The target is a bacterial transcriptional regulator of the TetR family.

Target sequence: MRLRGQKTTYHHGDLRRGLMEAAMTLIDIRGRHALTMREAARRAGVSEAAPYRHFANLDELLGAVAIEGYEILIDDLEAVGSAKAVRETYLAFARDFPGRYELMFGRLGDRKSATKRKRLAAEVAELTERAGGLAALHGEASLALAGLTP

Starting nanobody: QVQLVESGGGLVQAGGSLRLSCAASRRDFSKLYFAWFRQAPGKEREFVAKIGRGGRLITYGDSVKGRFTISRDNAEYLVYLQMDSLKPEDTAVYYCAAPTRNYGGTGPESFDYWGQGTQVTVSS

Predicted starting complex, target first:
């Protein structure tokens, strides 16, 4: 059980993945502002110094989380075949993972991941063309997340 | 309530191959991420592989990379684990598992649904 201050069980030999899992979960529950390198370490059950072996700073961790968010969304979109199902899948991702969704489409300082993030965003745009396109779906998702749709 | 049923286990010689299958209910299959775990006697469950809904997002455990292949057939509602170049240390009960919330980590605590397992025994 991973509730309020409890440590996530870290699997031996995979600290990088443990940090990613902790970060994604925290961001979706409490937003990106709750994430620090210290909090990621605490949730992964490691020393405050250990995350720096894998990520130079918070921006690198955020960039990695955004990349994984894109890869998950792309994989989900590839699982369905109709324009209706693509639209539903996209909107469900945003609704179910609001923090990582906002991170993926927000401003990120991590230059190391920028080229890959741009490429993955273009792939999402291609997969959503038959469902009205990325801009339309992003607008709809953003309005829904802000509580501005009926 | 997701039901997972593994099959395809058995006895095989070292160096041989075996393919495991995991069946899931039709209603839930396309919504699920799947994983394989294994447990040898006296050891903790070990992550083997996981696969995303579209079948391209794949993670392998270090001990099986290059020898095992996870895949899914969304039309037949099956997940597979192709195990090649089998070694005696691959002997274990193999479990199919699924989470409810995300593609997530590789720990057993990330997975809410488990099959009953299928025995794989690799002899010298």
């Amino acid at each position: 059980m991973r509730l309020r201050g409890q440590k996530t069980t870290y699997h031996h030999g995979d600290l990088r993945r443990g940090l990613m899992e902790a970060a994604m979960t925290l961001i979706d529950i409490r937003g990106r502002h709750a994430l620090t390198m210290r909090e990621a370490a605490r949730r992964a059950g490691v020393s405050e110094a250990a995350p720096y072996r894998h990520f130079a700073n918070l921006d690198e961790l955020l960039g990695a989380v955004a990349i994984e968010g894109y890869e998950i969304l792309i994989d989900d979109l590839e699982a369905v075949g109709s324009a209706k199902a693509v639209r539903e899948t996209y909107l469900a991702f945003a609704r179910d993972f609001p923090g990582r969704y906002e991170l993926m489409f927000g401003r990120l300082g991590d230059r190391k991941s920028a080229t890959k993030r741009k490429r993955l965003a273009a792939e999402v745009a291609e997969l959503t063309e038959r469902a009205g396109g990325l801009a339309a779906l992003h607008g709809e998702a953003s309005l829904a997340l802000a509580g501005l749709t009926p | 309530q997701v039901q997972l049923v593994e099959s395809g286990g058995g006895l095989v010689q070292a160096g041989g191959s075996l393919r495991l299958s995991c069946a899931a209910s039709r209603r839930d299959f396309s919504k699920l991420y799947f994983a394989w775990f294994r447990q040898a006697p006296g050891k903790e469950r070990e992550f083997v592989a996981k696969i995303g809904r579209g079948g391209r997002l794949i993670t392998y455990g270090d001990s099986v990379k290059g020898r095992f292949t996870i895949s899914r057939d969304n039309a037949e509602y099956l997940v597979y684990l192709q195990m090649d170049s089998l070694k005696p240390e691959d002997t274990a009960v193999y479990y199919c598992a699924a989470p409810t919330r995300n593609y997530g980590g590789t720990g057993p605590e990330s997975f809410d649904y488990w099959g009953q397992g299928t025995q794989v025994t690799v002899s010298s």

Every structure and change in binding described here is a computer prediction, not a measurement.

The first trial combines L57T in CDR2 with S110Y in CDR3 (numbered sequentially, not by an antibody scheme). Leu57 rests against the target's Glu71, Ile72 and Asp75, while Ser110 has no lasting partner. The pair ranks higher and becomes the baseline. The pose shifts, Thr57 adds a hydrogen bond to target Asp75, Tyr110 meets target Arg4, and binder Arg56 gains a salt bridge to target Glu71. Either substitution could be responsible.

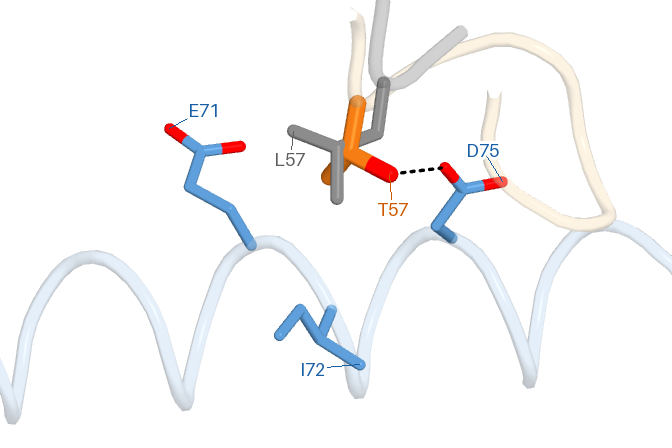
L57T beside Glu71, Ile72 and Asp75, with the old side chain gray, the new one orange and target residues blue. Throughout, dashed lines are the polar contacts of just the one model drawn; a bond that most other predictions lack is treated as absent in the text.

Next, N102S shortens a CDR3 asparagine that touches target Ile72. Computed binding goes down, so Asn102 stays. The serine only grazes target Phe97, suggesting that it gives up packing with little in return.

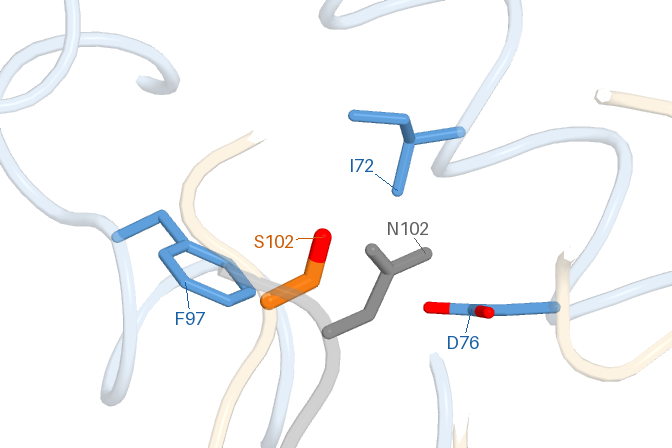
N102S with target Ile72, Asp76 and Phe97.

P99T replaces a CDR3 proline that has no regular contact with the target. It is predicted to be advantageous and joins the baseline. Thr99 finds no partner either, though binder Tyr33 now leans on target Asp76. Proline restricts the backbone, so its removal may help indirectly by letting the loop settle.

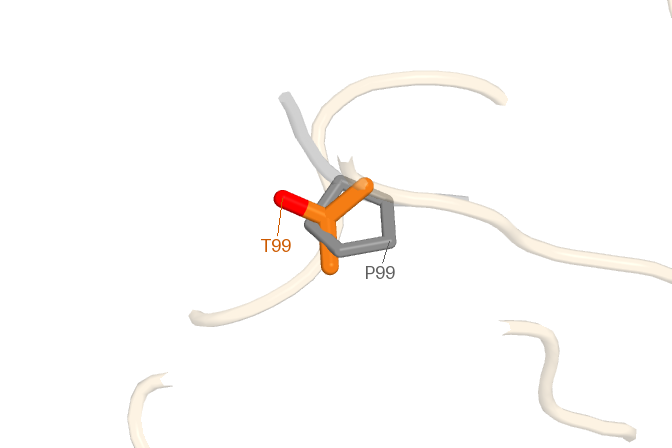
P99T, with no target residue near enough to draw.

R56E and G107M are tried together. In CDR2, Arg56 forms salt bridges with the target's Glu71, Glu78 and Glu123, whereas Gly107 in CDR3 has no persistent contact. The variant ranks far lower and is dropped. It cannot be placed reliably on the target. Putting a negative charge among glutamates is a likely cause, although the methionine may contribute.

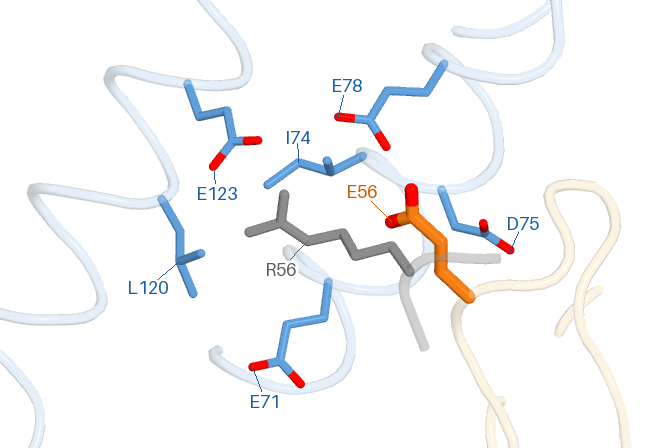
R56E with target Glu71, Ile74, Asp75, Glu78, Leu120 and Glu123.

T57Y enlarges the threonine that touches target Glu71 and hydrogen-bonds to target Asp75. This substitution is computed to be favorable and is kept. Tyr57 retains the backbone hydrogen bond, spreads across the target's Glu68, Glu71, Ile72 and Asp75, and hydrogen-bonds to Glu68. Its ring probably covers more of this helix while carrying a hydroxyl to a carboxylate beyond threonine's reach. Binder Asp112 also gains a salt bridge to target Arg4.

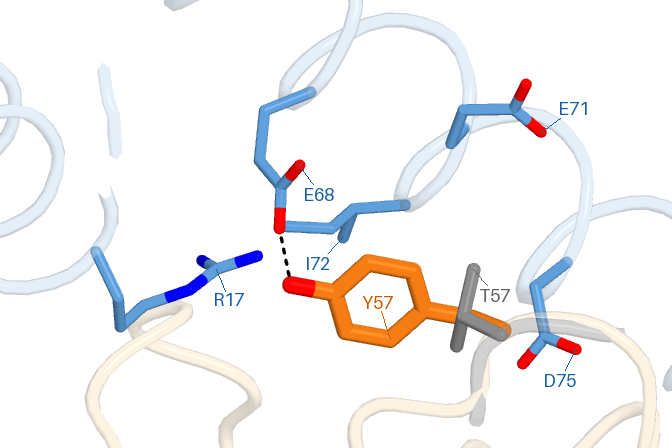
T57Y with target Arg17, Glu68, Glu71, Ile72 and Asp75.

R56P exchanges the arginine that pairs with the target's glutamates and makes a backbone hydrogen bond to its Asp75. Predicted affinity is much lower, and Arg56 remains. Pro56 merely brushes target Asp75 and Glu78. Proline offers neither a positive charge nor a backbone NH, and either lack could matter on this acidic surface.

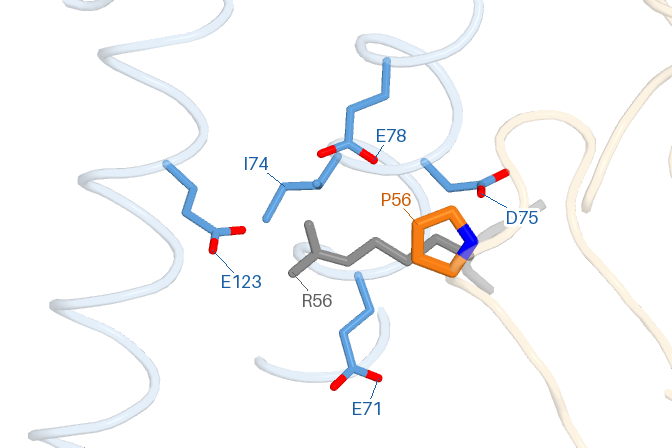
R56P with target Glu71, Ile74, Asp75, Glu78 and Glu123.

The next trial pairs G54E in CDR2 with G105Y in CDR3. Gly54 makes a backbone hydrogen bond to target Asp75, and Gly105 just reaches target Glu21. The pair is predicted to be tolerated, ranking about level, and the baseline is unchanged. Glu54 adds contact with target Glu78 and Ala79, while Tyr105 lies against the target's Glu21 and Met24 and hydrogen-bonds to its Thr25. Losses elsewhere, including binder Arg56's salt bridge to target Glu71, may offset these gains.

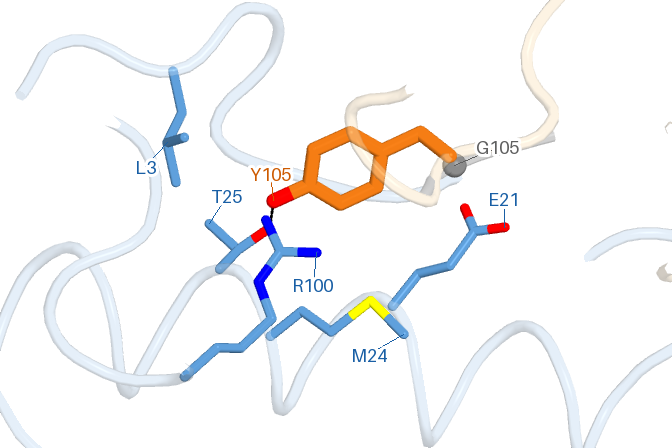
G105Y with target Leu3, Glu21, Met24, Thr25 and Arg100.

G104R and Y110A both alter CDR3. Gly104 lightly touches the target's Arg17, Glu21, Met24, Ile72 and Arg100, and Tyr110 rests on its Arg4. Computed binding goes down sharply, and neither is kept. The binder shifts, leaving both new residues without a stable partner. Arginine may not fit where glycine sat, but its effect cannot be separated from the loss of the tyrosine ring.

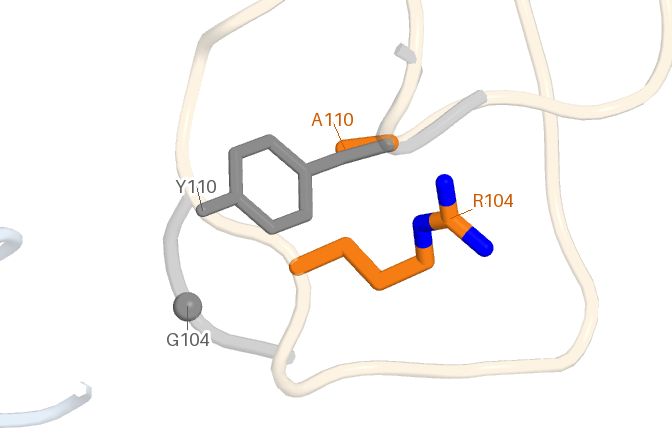
G104R and Y110A, with the old binder laid onto the new pose and no target residue near enough to draw.

N102K puts a long, positive side chain in place of the asparagine beside target Ile72. It is predicted to be severely damaging and is discarded. Lys102 contacts target Phe97 in a shifted pose, and binder Tyr103 loses its backbone hydrogen bond to target Arg100. Making room for lysine may disturb the neighboring part of the loop.

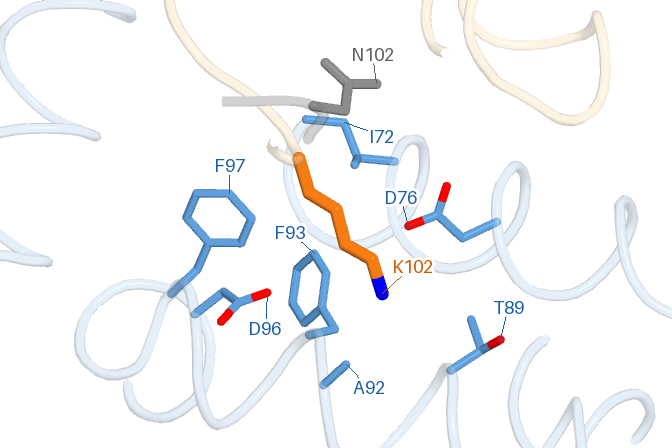
N102K with target Ile72, Asp76, Thr89, Ala92, Phe93, Asp96 and Phe97.

Y103F removes the hydroxyl from a CDR3 tyrosine that touches the target's Leu3, Arg4 and Phe97 and makes a backbone hydrogen bond to its Arg100. The variant ranks lower, so the baseline stands. Phe103 keeps the Phe97 and Arg100 contacts but trades the others for target Met1. Meanwhile, binder Arg56 loses its salt bridges to target Glu71 and Glu123, hinting that the hydroxyl influences how the whole binder sits.

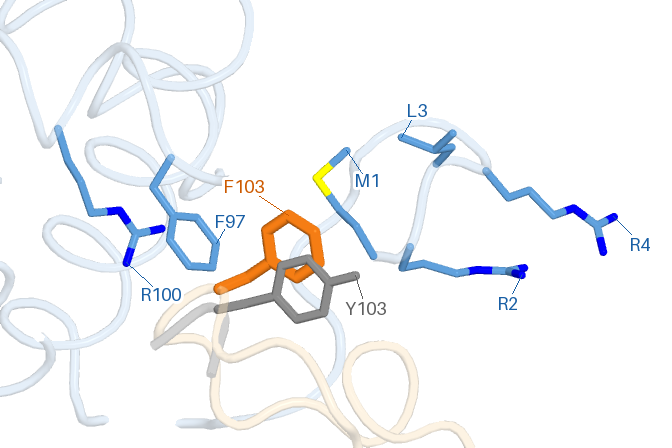
Y103F with target Met1, Arg2, Leu3, Arg4, Phe97 and Arg100.

N102S now comes up on a baseline carrying Thr99 and Tyr57, with Asn102 still against target Ile72. Predicted affinity is higher, and the serine is adopted. Ser102 hydrogen-bonds to the target's Asp76, sits against its Phe97 and makes a backbone hydrogen bond to its Arg100. Binder Arg53 also gains a salt bridge to that aspartate. The same substitution ranked lower earlier, so the intervening changes may have positioned the loop to use a small polar residue.

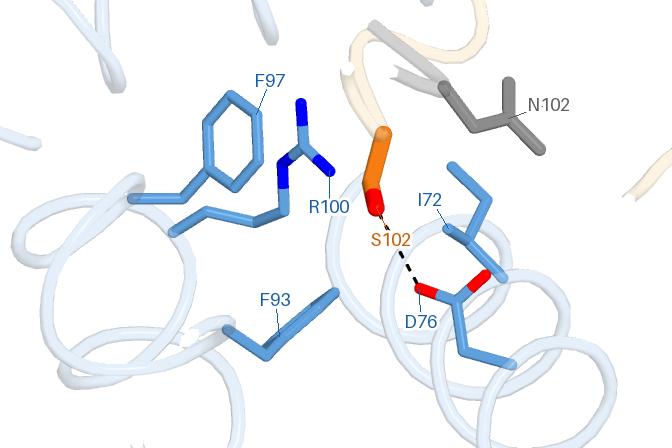
N102S with target Ile72, Asp76, Phe93, Phe97 and Arg100.

Y103M swaps in a flexible side chain for the tyrosine, which now contacts target Met1, Phe97 and Arg100. It is computed to be strongly unfavorable and is set aside. Met103 hardly reaches Phe97 and loses the backbone bond to Arg100, while the binder's Arg53 and Arg56 lose salt bridges to target Asp76 and Glu71, respectively. Hydrophobic character alone seems insufficient here.

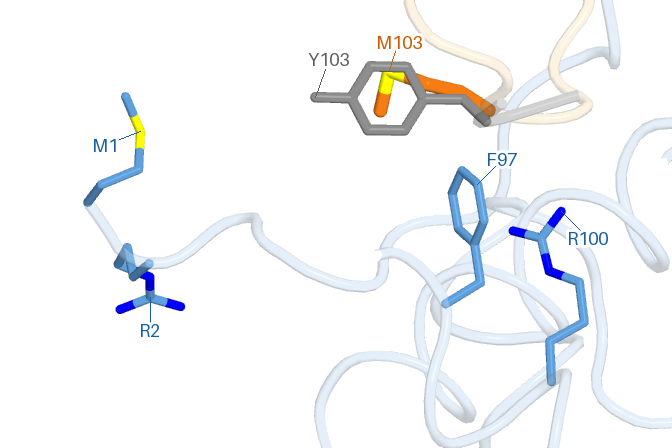
Y103M with target Met1, Arg2, Phe97 and Arg100.

Another trial joins G52N to Y103F. Gly52 in CDR2 skims target Asp75, while Tyr103 lies against target Met1 and Phe97. The combination ranks far lower and is not carried forward. No dependable pose emerges, so contacts cannot explain the result. Y103F was unfavorable on an earlier baseline, and Asn52 might also crowd its loop.

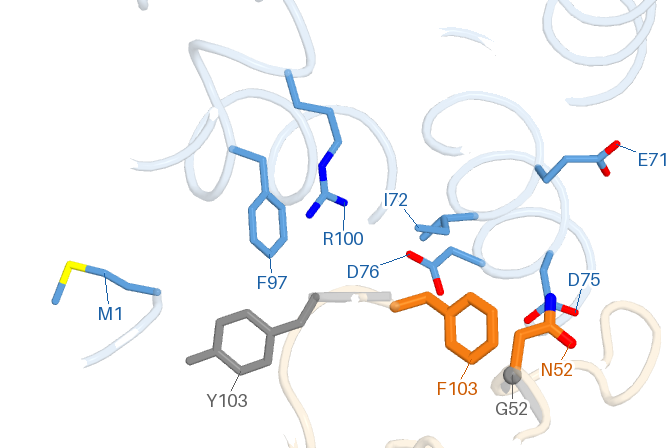
Y103F and G52N laid onto the earlier pose, with target Met1, Glu71, Ile72, Asp75, Asp76, Phe97 and Arg100.

Y103N replaces the ring touching target Met1 and Phe97 with a small amide. Computed binding goes down, and tyrosine is retained. Asn103 loses Met1 but preserves the Phe97 contact and the backbone hydrogen bond to target Arg100. Keeping those may be why it costs less than methionine does.

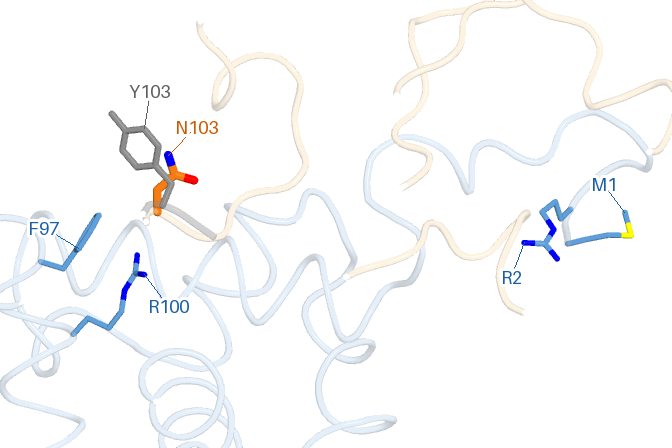
Y103N with target Met1, Arg2, Phe97 and Arg100.

G54N adds a side chain to the glycine whose backbone bonds to target Asp75. Predicted affinity is far lower, leaving the baseline as it is. Asn54 keeps that bond, touches the target's Asp75, Glu78 and Ala79, and hydrogen-bonds to Glu78, while binder Ser102 loses its backbone bond to target Arg100. These contacts do not readily explain so large a drop, especially as glutamate was tolerated here alongside G105Y.

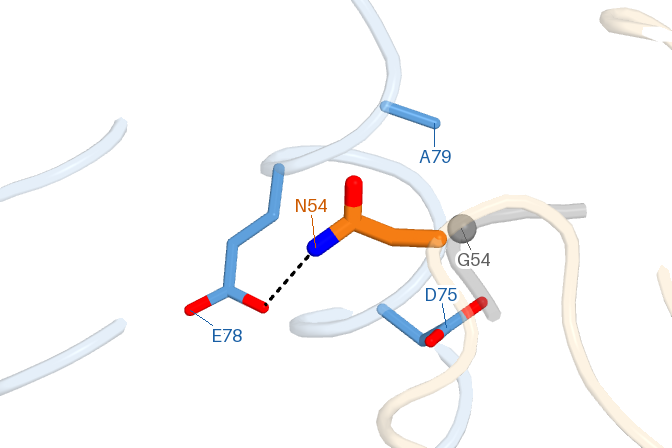
G54N with target Asp75, Glu78 and Ala79.

The best design overall carries L57Y, P99T, N102S and S110Y. It ranks far higher than the starting nanobody, and its interface is predicted with confidence.

Final sequence: QVQLVESGGGLVQAGGSLRLSCAASRRDFSKLYFAWFRQAPGKEREFVAKIGRGGRYITYGDSVKGRFTISRDNAEYLVYLQMDSLKPEDTAVYYCAATTRSYGGTGPEYFDYWGQGTQVTVSS

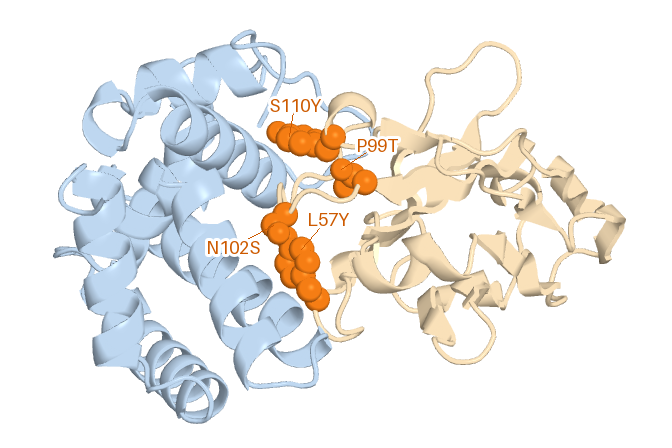
The final complex, with the target pale blue, the binder pale orange and side chains that differ from the start as orange spheres.

The predictions favor a binder whose CDR2 grips the target's acidic helix, with binder residues 53 to 57 making backbone hydrogen bonds to target Asp75. They favor arginine at binder position 56, facing target Glu71, Glu78 and Glu123, and tyrosine at 57, covering the helix and reaching target Glu68. The binder's Tyr33 and Arg53 add polar contacts with target Asp76.

In CDR3, the preference is for a small hydroxyl side chain at 102, once Tyr57 and Thr99 are present, and for tyrosine at 103 over phenylalanine, methionine or asparagine. Both positions engage target Phe97 and Arg100. Binder Thr106 and Tyr110 extend the interface to target Glu21 and Thr25, though neither is tested alone.

The predictions argue against proline at binder position 56, lysine at 102 and asparagine at 54. Glutamate at 56, asparagine at 52 and arginine at 104 are also suspect, but only from paired substitutions. Extra contacts alone do not ensure better computed binding, so the favored designs preserve the CDR2 salt bridges and the CDR3 backbone hydrogen bonds together.